The target is Retinol-binding protein pinta-like.

Target sequence: MATAIDLSDNQEAKKFAEEELNETDETRVNSLEELKRWLQEEPQLHARLEDQYLLAFLRGSKFNMEKTKKKVKNYYKMRRDVPEWFSNRDPELNQMQELIKLGCFVPLKKKQDNRLVVIIRTAAHNPSIHTQDDVFKAGTMMMDVAAMENVISSHLYGVTAILDMTGQSFAHVRQLTPSIIGKAVNCWQNYHIRPKHLEFINAPTAVHVVISIFKSFMNSKLRERVRTHLPGQLKDLYTVVDPKILPPEYGGEGETMQELIDYWNDKYISYKSWFLDDEQYKAD

Starting minibinder: MPYSKEAYEEYDEAYFALLDYLEENGIDTEPAYADGREVVDKIFKKDPKFKEIYDHFMKVLKDDEGL

Computed backbone of the complex, before any changes:
């Protein structure tokens, strides 16, 4: 709680924040005060004002106030403009339970270099039953809950995403239109988490066209973080993820995918009231 | 969103034309053996018609803005 805000009992994180994010005790206090004043003058954003939410954006923007304000503004406008992902985020809806149980988005409990690691299984859903919008709604729910359960790893150090594209069919690829990809990239670039690595594995040939589209919408910093790995050749992946922390399904010694899916499903259900309350925070 | 809804509709139409070509010509959905640029380059070498469709799609993206 307070330790994630002021980092008082995590000296490694405090040093990282000072050296990499321009966060000192003084800049944290002053930036929080400035951002709150600015947001009170922007009531049409309907933004959350609690320190924990504001710090996520400050840390993601390395305490650059102009970048922070732009990201906050874009984030709350996105919540208005993309209700298909940000409205009615009830984890107990039948379709959400199906997608959660399929393991579309599975954070690991073990960290890599203090970073949160998430496995994304892009073909886990049935495209004849689930829309890509419902899949990405589940994704926003994962991003919010995983970040709140892992504030320092997600907001300070950042997230490594492993995108496992095993089983991707043309039906899955047809759902990943430029319209949806543009929304997804805009979401990633304006969200409160810090995506540090985007590691694509097992991608079929046709999907590399899709990856090229993702990259065309990305700014240069995010684009440099995208890597693709050959099937059965995960040596380059292992430069950023110790294979021992991965589930056995990926050759590791960590929790199984099913154990993680069950753990996170319980977490999502425990956040139901938060999701329903959270829906009000979007621009006019 | 940096692009208008009308622009995204044009992108989607070009995208579906590209995917229709890939599917109709049996262009492989097997896992790739190289990074994304090398995969696209291999397809271009194999099928010049695909390159024309891909270039049209990329032009549509660039002409609308931001690329």
């Amino acid at each position: 709680m307070a330790t994630a805000i002021d980092l008082s009992d995590n000296q490694e994180a405090k040093k990282f924040a000072e050296e990499e994010l321009n966060e000192t005790d003084e800049t944290r206090v002053n930036s929080l005060e400035e951002l709150k004043r600015w947001l009170q003058e922007e009531p049409q954003l309907h933004a959350r004002l609690e320190d924990q939410y504001l710090l996520a954006f400050l840390r993601g923007s390395k305490f650059n106030m102009e970048k922070t304000k732009k990201k906050v503004k874009n984030y709350y406008k996105m919540r208005r403009d993309v209700p298909e992902w940000f409205s009615n985020r009830d984890p107990e809806l039948n379709q959400m339970q199906e997608l959660i149980k399929l393991g579309c988005f599975v954070p690991l409990k073990k960290k890599q270099d203090n970073r949160l690691v998430v496995i994304i299984r892009t073909a886990a859903h049935n495209p004849s039953i689930h829309t890509q919008d419902d899949v990405f709604k589940a994704g926003t729910m994962m991003m919010d809950v995983a970040a709140m359960e892992n504030v320092i790893s997600s907001h300070l150090y950042g997230v490594t995403a492993i995108l496992d594209m095993t089983g991707q069919s043309f039906a899955h690829v047809r759902q990943l239109t430029p319209s949806i990809i543009g929304k997804a990239v805009n979401c990633w670039q304006n969200y409160h988490i810090r995506p540090k690595h985007l590691e694509f594995i097992n991608a079929p040939t046709a999907v590399h066209v899709v990856i090229s589209i993702f990259k065309s919408f990305m700014n240069s910093k995010l684009r440099e973080r995208v890597r693709t790995h050959l099937p059965g050749q995960l040596k380059d992946l292992y430069t950023v993820v110790d294979p021992k922390i991965l589930p056995p399904e990926y050759g590791g010694e960590g929790e199984t995918m099913q154990e993680l899916i069950d753990y996170w499903n319980d977490k999502y259900i425990s956040y139901k009231s938060w999701f329903l309350d959270d829906e009000q925070y979007k621009a006019d | 969103m940096p692009y208008s809804k009308e622009a995204y509709e044009e992108y989607d139409e070009a995208y579906f034309a590209l995917l229709d070509y890939l599917e109709e010509n049996g262009i492989d959905t097997e896992p790739a053996y190289a990074d994304g640029r090398e995969v696209v380059d291999k397809i271009f070498k194999k099928d010049p018609k695909f390159k024309e469709i891909y270039d049209h799609f990329m032009k549509v993206l660039k002409d609308d803005e931001g690329l």

The structures and binding effects described here, however plausible, were computed rather than measured.

The first step was A32S, in a binder loop where A32 formed a backbone-to-backbone hydrogen bond with target A203. Swapping in serine was predicted to leave an about equally good binder. S32 lay against target T205 and hydrogen-bonded to it instead, probably an even trade. The starting design was retained.

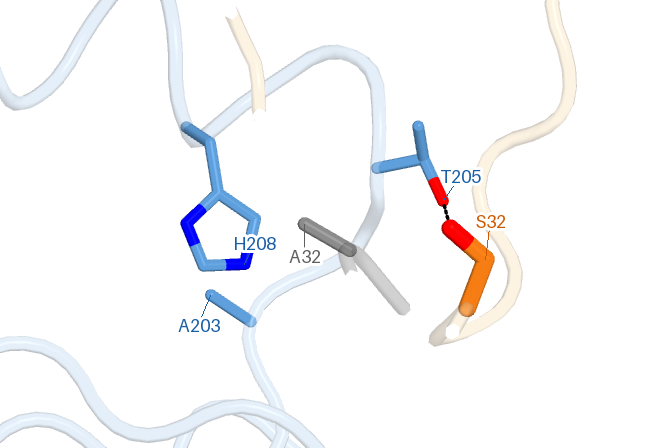
A32S near target A203, T205 and H208, with the old side chain gray, the new one orange and target residues blue. Each close-up shows one of several predicted models, with close polar atoms joined by dashes; the text goes by what most predictions agree on, which may be fewer bonds.

Next came M1N+D20Q. Binder M1 rested against target G182 and K183, while D20, in helix 1, formed a salt bridge with target R174. According to the prediction, the pair made the binder worse at holding the target, and it was dropped. The variant could not be placed reliably. Neutralizing the partner of R174 may have mattered, but neither mutation was tested alone.

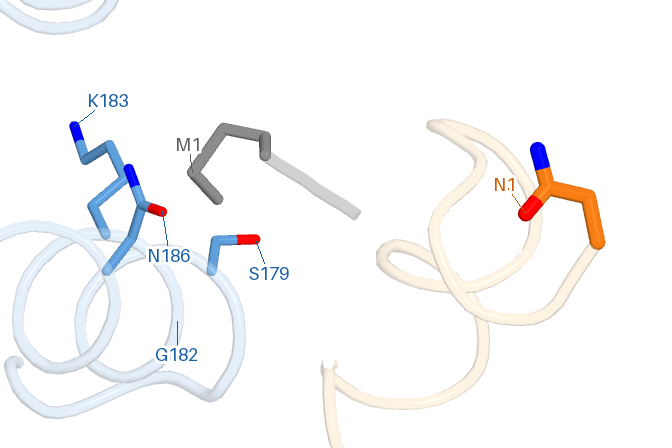
M1N, overlaid on the earlier design's pose, near target G182, K183 and N186.

The third step, A32N+L67I, changed the alanine bonded to target A203 and the binder's terminal leucine, which grazed target S216. Here the mutations kept predicted binding roughly steady and were not adopted. N32 hydrogen-bonded to target T205, and I67 made no lasting contact. Like serine, asparagine seemed merely to exchange one polar partner for another.

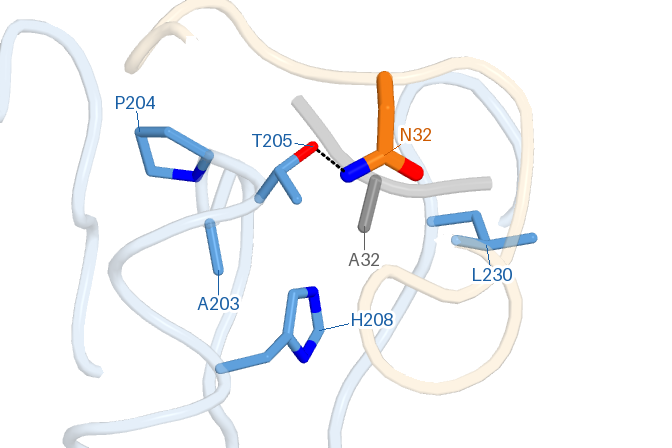
A32N near target A203, P204 and T205.

V40Y replaced a helix 2 valine that had no consistent contact with the target. Applied to the best design so far, it favored binding in the model and was carried forward. Y40 lay against target T205 and H208, suggesting that the larger ring reached a surface valine could not. In helix 3, F57 gained contact with target V209 and L61 with target I213, while binder D12 shifted its packing from target T177 to S179.

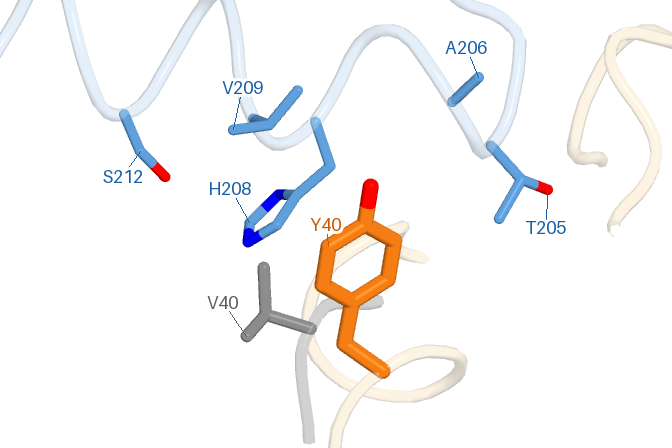
V40Y near target T205, H208 and V209.

E65L changed a helix 3 glutamate with no regular partner on the target. On this prediction, the mutation would make binding weaker, so it was set aside. L65 met target F217, but binder L61 lost target I213, and binder D12 moved its packing back from target S179 to T177. The new hydrophobic contact may not have repaid these shifts.

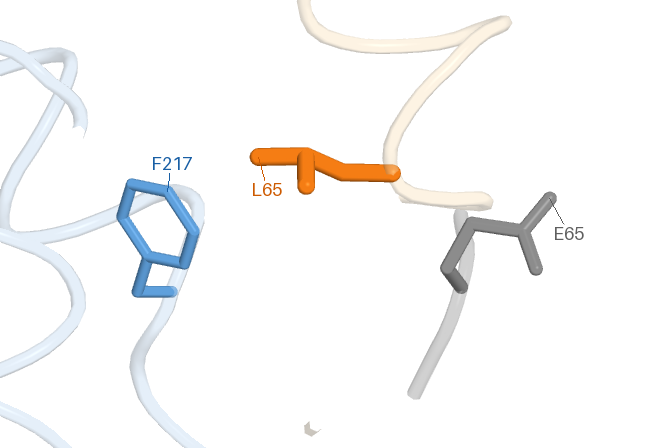
E65L near target F217, with the old binder overlaid on the new pose.

Y54A removed a helix 3 ring that only brushed target H208 and S212. According to the structural model, it decreased binding to the target, and the tyrosine stayed. A54 made no persistent contact, and binder Y40 lost its packing against target T205. Y54 may therefore have helped to position other binder side chains despite touching little of the target itself.

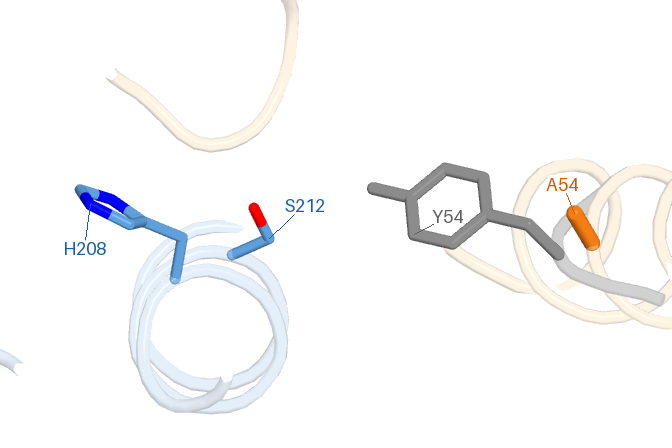
Y54A near target H208 and S212.

The seventh step was D12L, in helix 1. The aspartate sat against target S179 and hydrogen-bonded to it, including to its backbone. Swapping in leucine was predicted to leave a far weaker binder, and the mutation was rejected. No dependable bound arrangement emerged. Leucine's side chain cannot form hydrogen bonds, so the likely cost was a lost polar anchor.

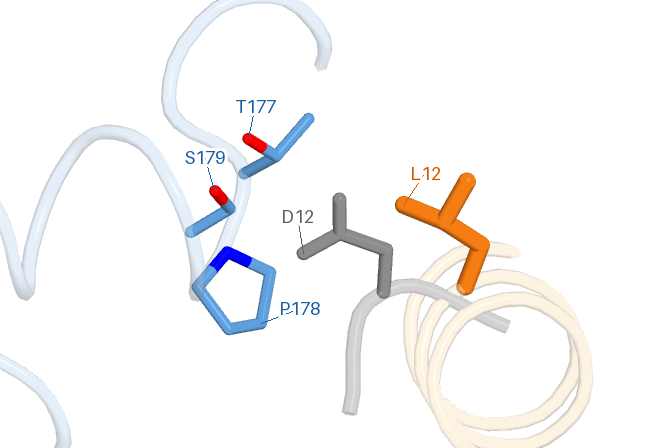
D12L near target T177, P178 and S179.

Y11M+L22A altered two helix 1 residues: Y11 touched target P178 and F217, and L22 touched target F170. According to the prediction, the pair made the binder better at holding the target, and both joined V40Y. M11 kept the tyrosine's partners, while A22 let go of F170 and binder L19 picked it up. Flexible methionine may have fitted the nonpolar surface better, or alanine may have let the helix settle; their contributions could not be separated.

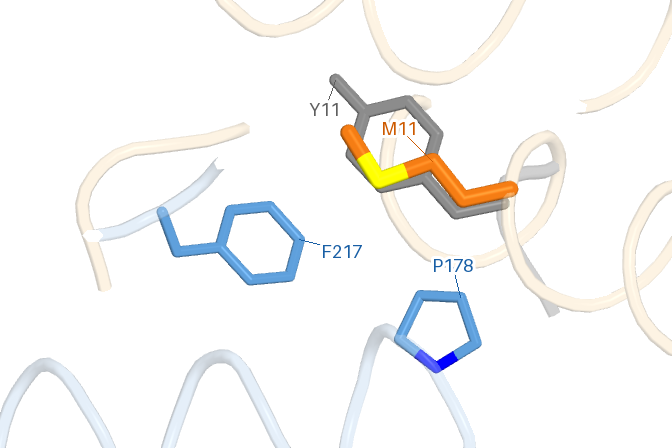
Y11M near target P178 and F217.

Y8S+E30Y followed. In helix 1, Y8 lay across target P178, S179, G182 and F217, while the backbone of loop residue E30 hydrogen-bonded to target T205. Here the pair lowered predicted binding and was discarded. S8 only skimmed S179, and Y30 leaned on target V173 and A206 without the T205 bond. Binder F57 lost target V209, and binder D12 gained target T177. Losing either the broad aromatic contact or the loop's hydrogen bond could explain the result.

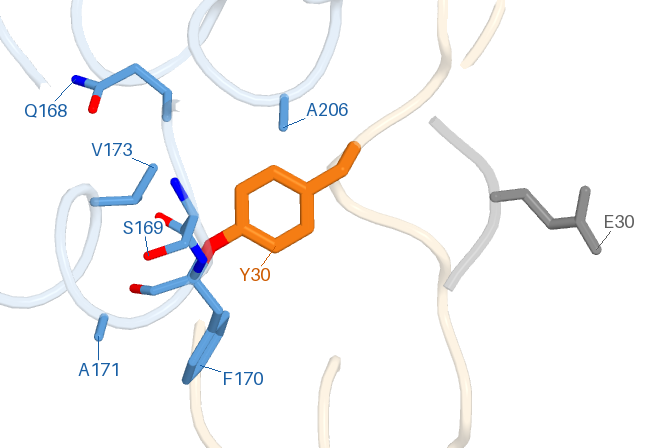
E30Y near target F170, V173 and A206, with the old binder overlaid on the new pose.

The tenth step, D12N+A34F, changed the aspartate bonded to target S179 and a loop alanine in faint contact with target L230. Applied to the best design so far, it was roughly binding-neutral in the model and was not kept. N12 preserved the S179 hydrogen bonds, and F34 still hardly reached L230. This suggested that position 12 needed hydrogen bonding more than negative charge.

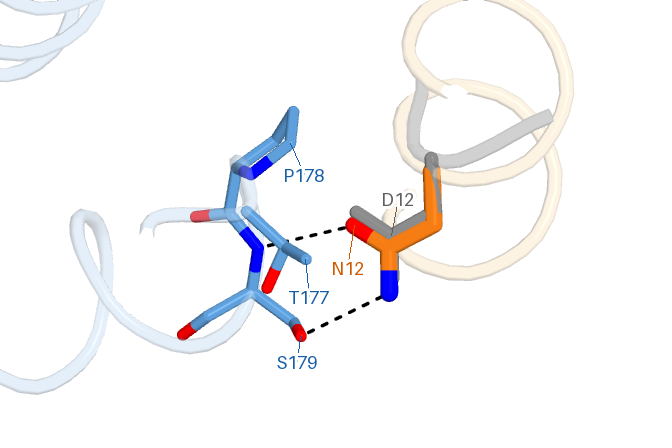
D12N near target T177, P178 and S179.

L18W+Y40L enlarged a helix 1 leucine that grazed target V209 and replaced the helix 2 tyrosine, then resting on target T205 and V209. On this prediction, the pair would make binding weaker, and it was dropped. W18 and binder Y54 both settled against V209, while L40 held only T205. Leucine, like valine, may have lacked the reach of tyrosine, although the bulky tryptophan could also have been responsible.

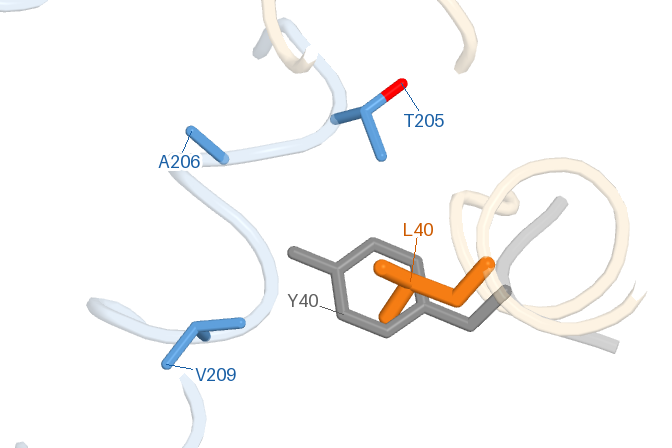
Y40L near target T205, A206 and V209.

A32P returned to the loop alanine, which now touched target T205 and bonded to it through its own backbone. According to the structural model, the mutation left binding essentially unaffected, and alanine stayed. Proline, which lacks a backbone amide hydrogen, made no stable contact. However, binder T29 gained a backbone hydrogen bond with target A206, and binder E30 leaned on the same residue, so the loop apparently compensated.

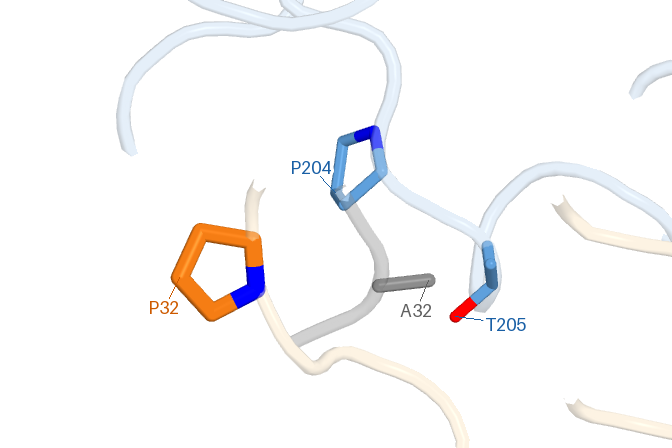
A32P near target P204 and T205.

D12M again replaced the binder aspartate hydrogen-bonded to target S179. Swapping in methionine was predicted to leave a much weaker binder, and it was rejected. The model could not settle on a trustworthy placement. Methionine is more flexible than leucine yet fared similarly, pointing to lost hydrogen bonds rather than shape alone.

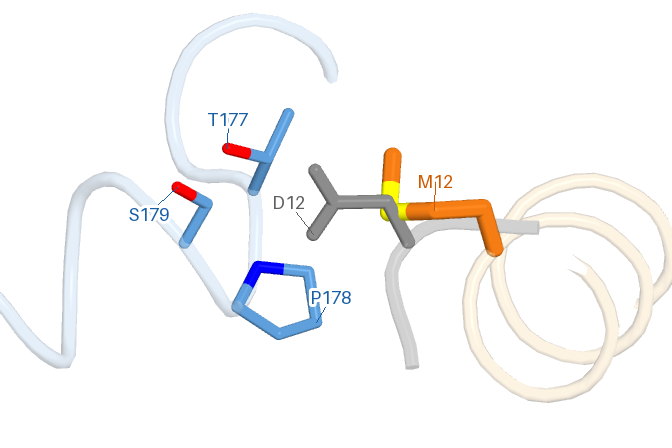
D12M near target T177, P178 and S179.

E65L was then applied to the design carrying Y11M+L22A, in which binder E65 rested against target S216. According to the prediction, it made the binder better at holding the target, and it was kept. L65 touched both target S216 and F217. Binder Y54 gained target V209 and L67 gained target S216, while Y8 lost target P178 and L61 lost target F217. The reversal from the fifth step suggested that the helix 1 mutations had changed how helix 3 met this surface.

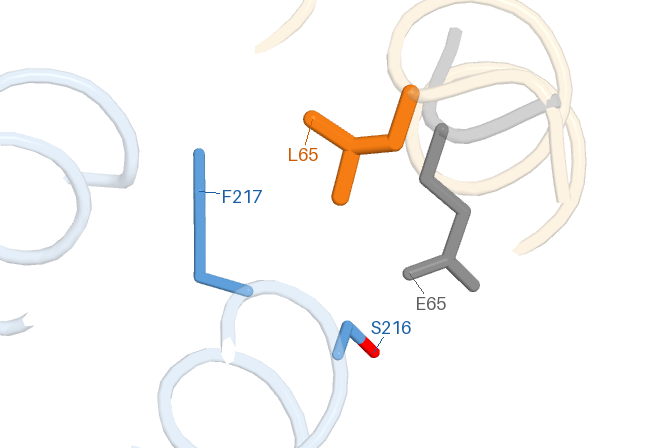
E65L near target S216 and F217.

R37D reversed the charge of a helix 2 residue that had no sustained target contact. Here the mutation kept predicted binding about steady and was not adopted. D37 just brushed target S212, so its charge probably mattered little. Binder V39 gained contact with target H208, and Y40 a hydrogen bond to the backbone of target V209, without evident benefit.

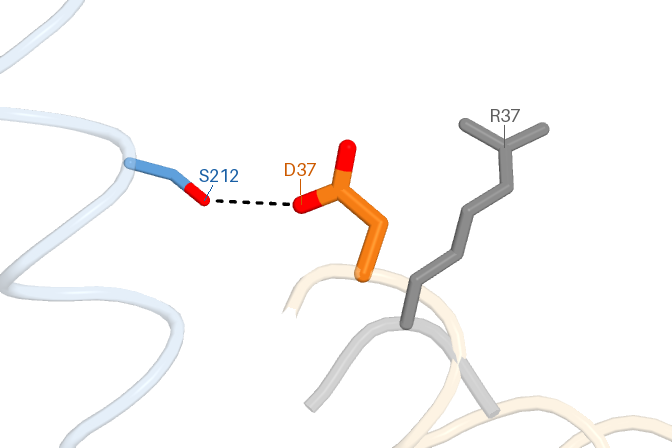
R37D near target S212.

The best design overall carried Y11M+L22A+V40Y+E65L. It had a confidently modelled interface and was predicted to bind far better than the start.

Final sequence: MPYSKEAYEEMDEAYFALLDYAEENGIDTEPAYADGREVYDKIFKKDPKFKEIYDHFMKVLKDDLGL

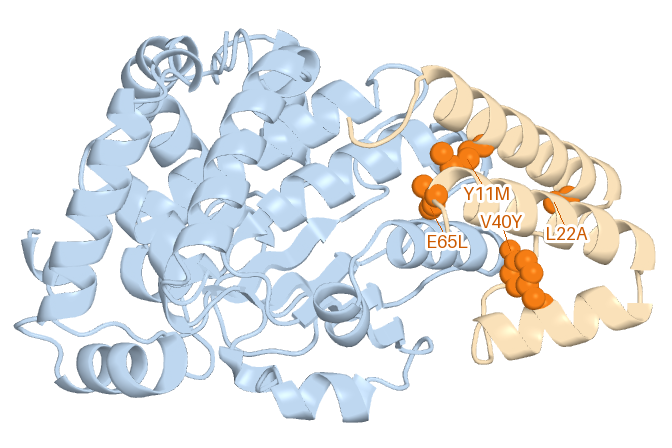
The final complex, with the target pale blue, the binder pale orange and the side chains that differ from the start as orange spheres.

For this target, the predictions favored a polar anchor amid largely nonpolar packing. Binder position 12 needed a hydrogen-bonding partner for target S179: aspartate or, apparently, asparagine, but not leucine or methionine. Along helix 1, Y15 bonded to the backbone of target V173 and L176, F16 and L19 lay against target R174, and D20 formed a salt bridge with it, although none was varied alone. M11, facing target P178 and F217, was favored together with A22, which touched target F170 in the final model.

Elsewhere, the predictions favored tyrosine at binder position 40, against target T205 and H208, and large hydrophobic side chains on helix 3, where Y54, F57, L61 and L65 covered target V209, I213, S216 and F217. Leucine at 65 helped only once Y11M+L22A was present. Binder positions 32, 34, 37 and 67 tolerated the mutations tried without gain. The predictions argued against trimming Y54 and, less certainly because those mutations came in pairs, against giving up Y8 or D20.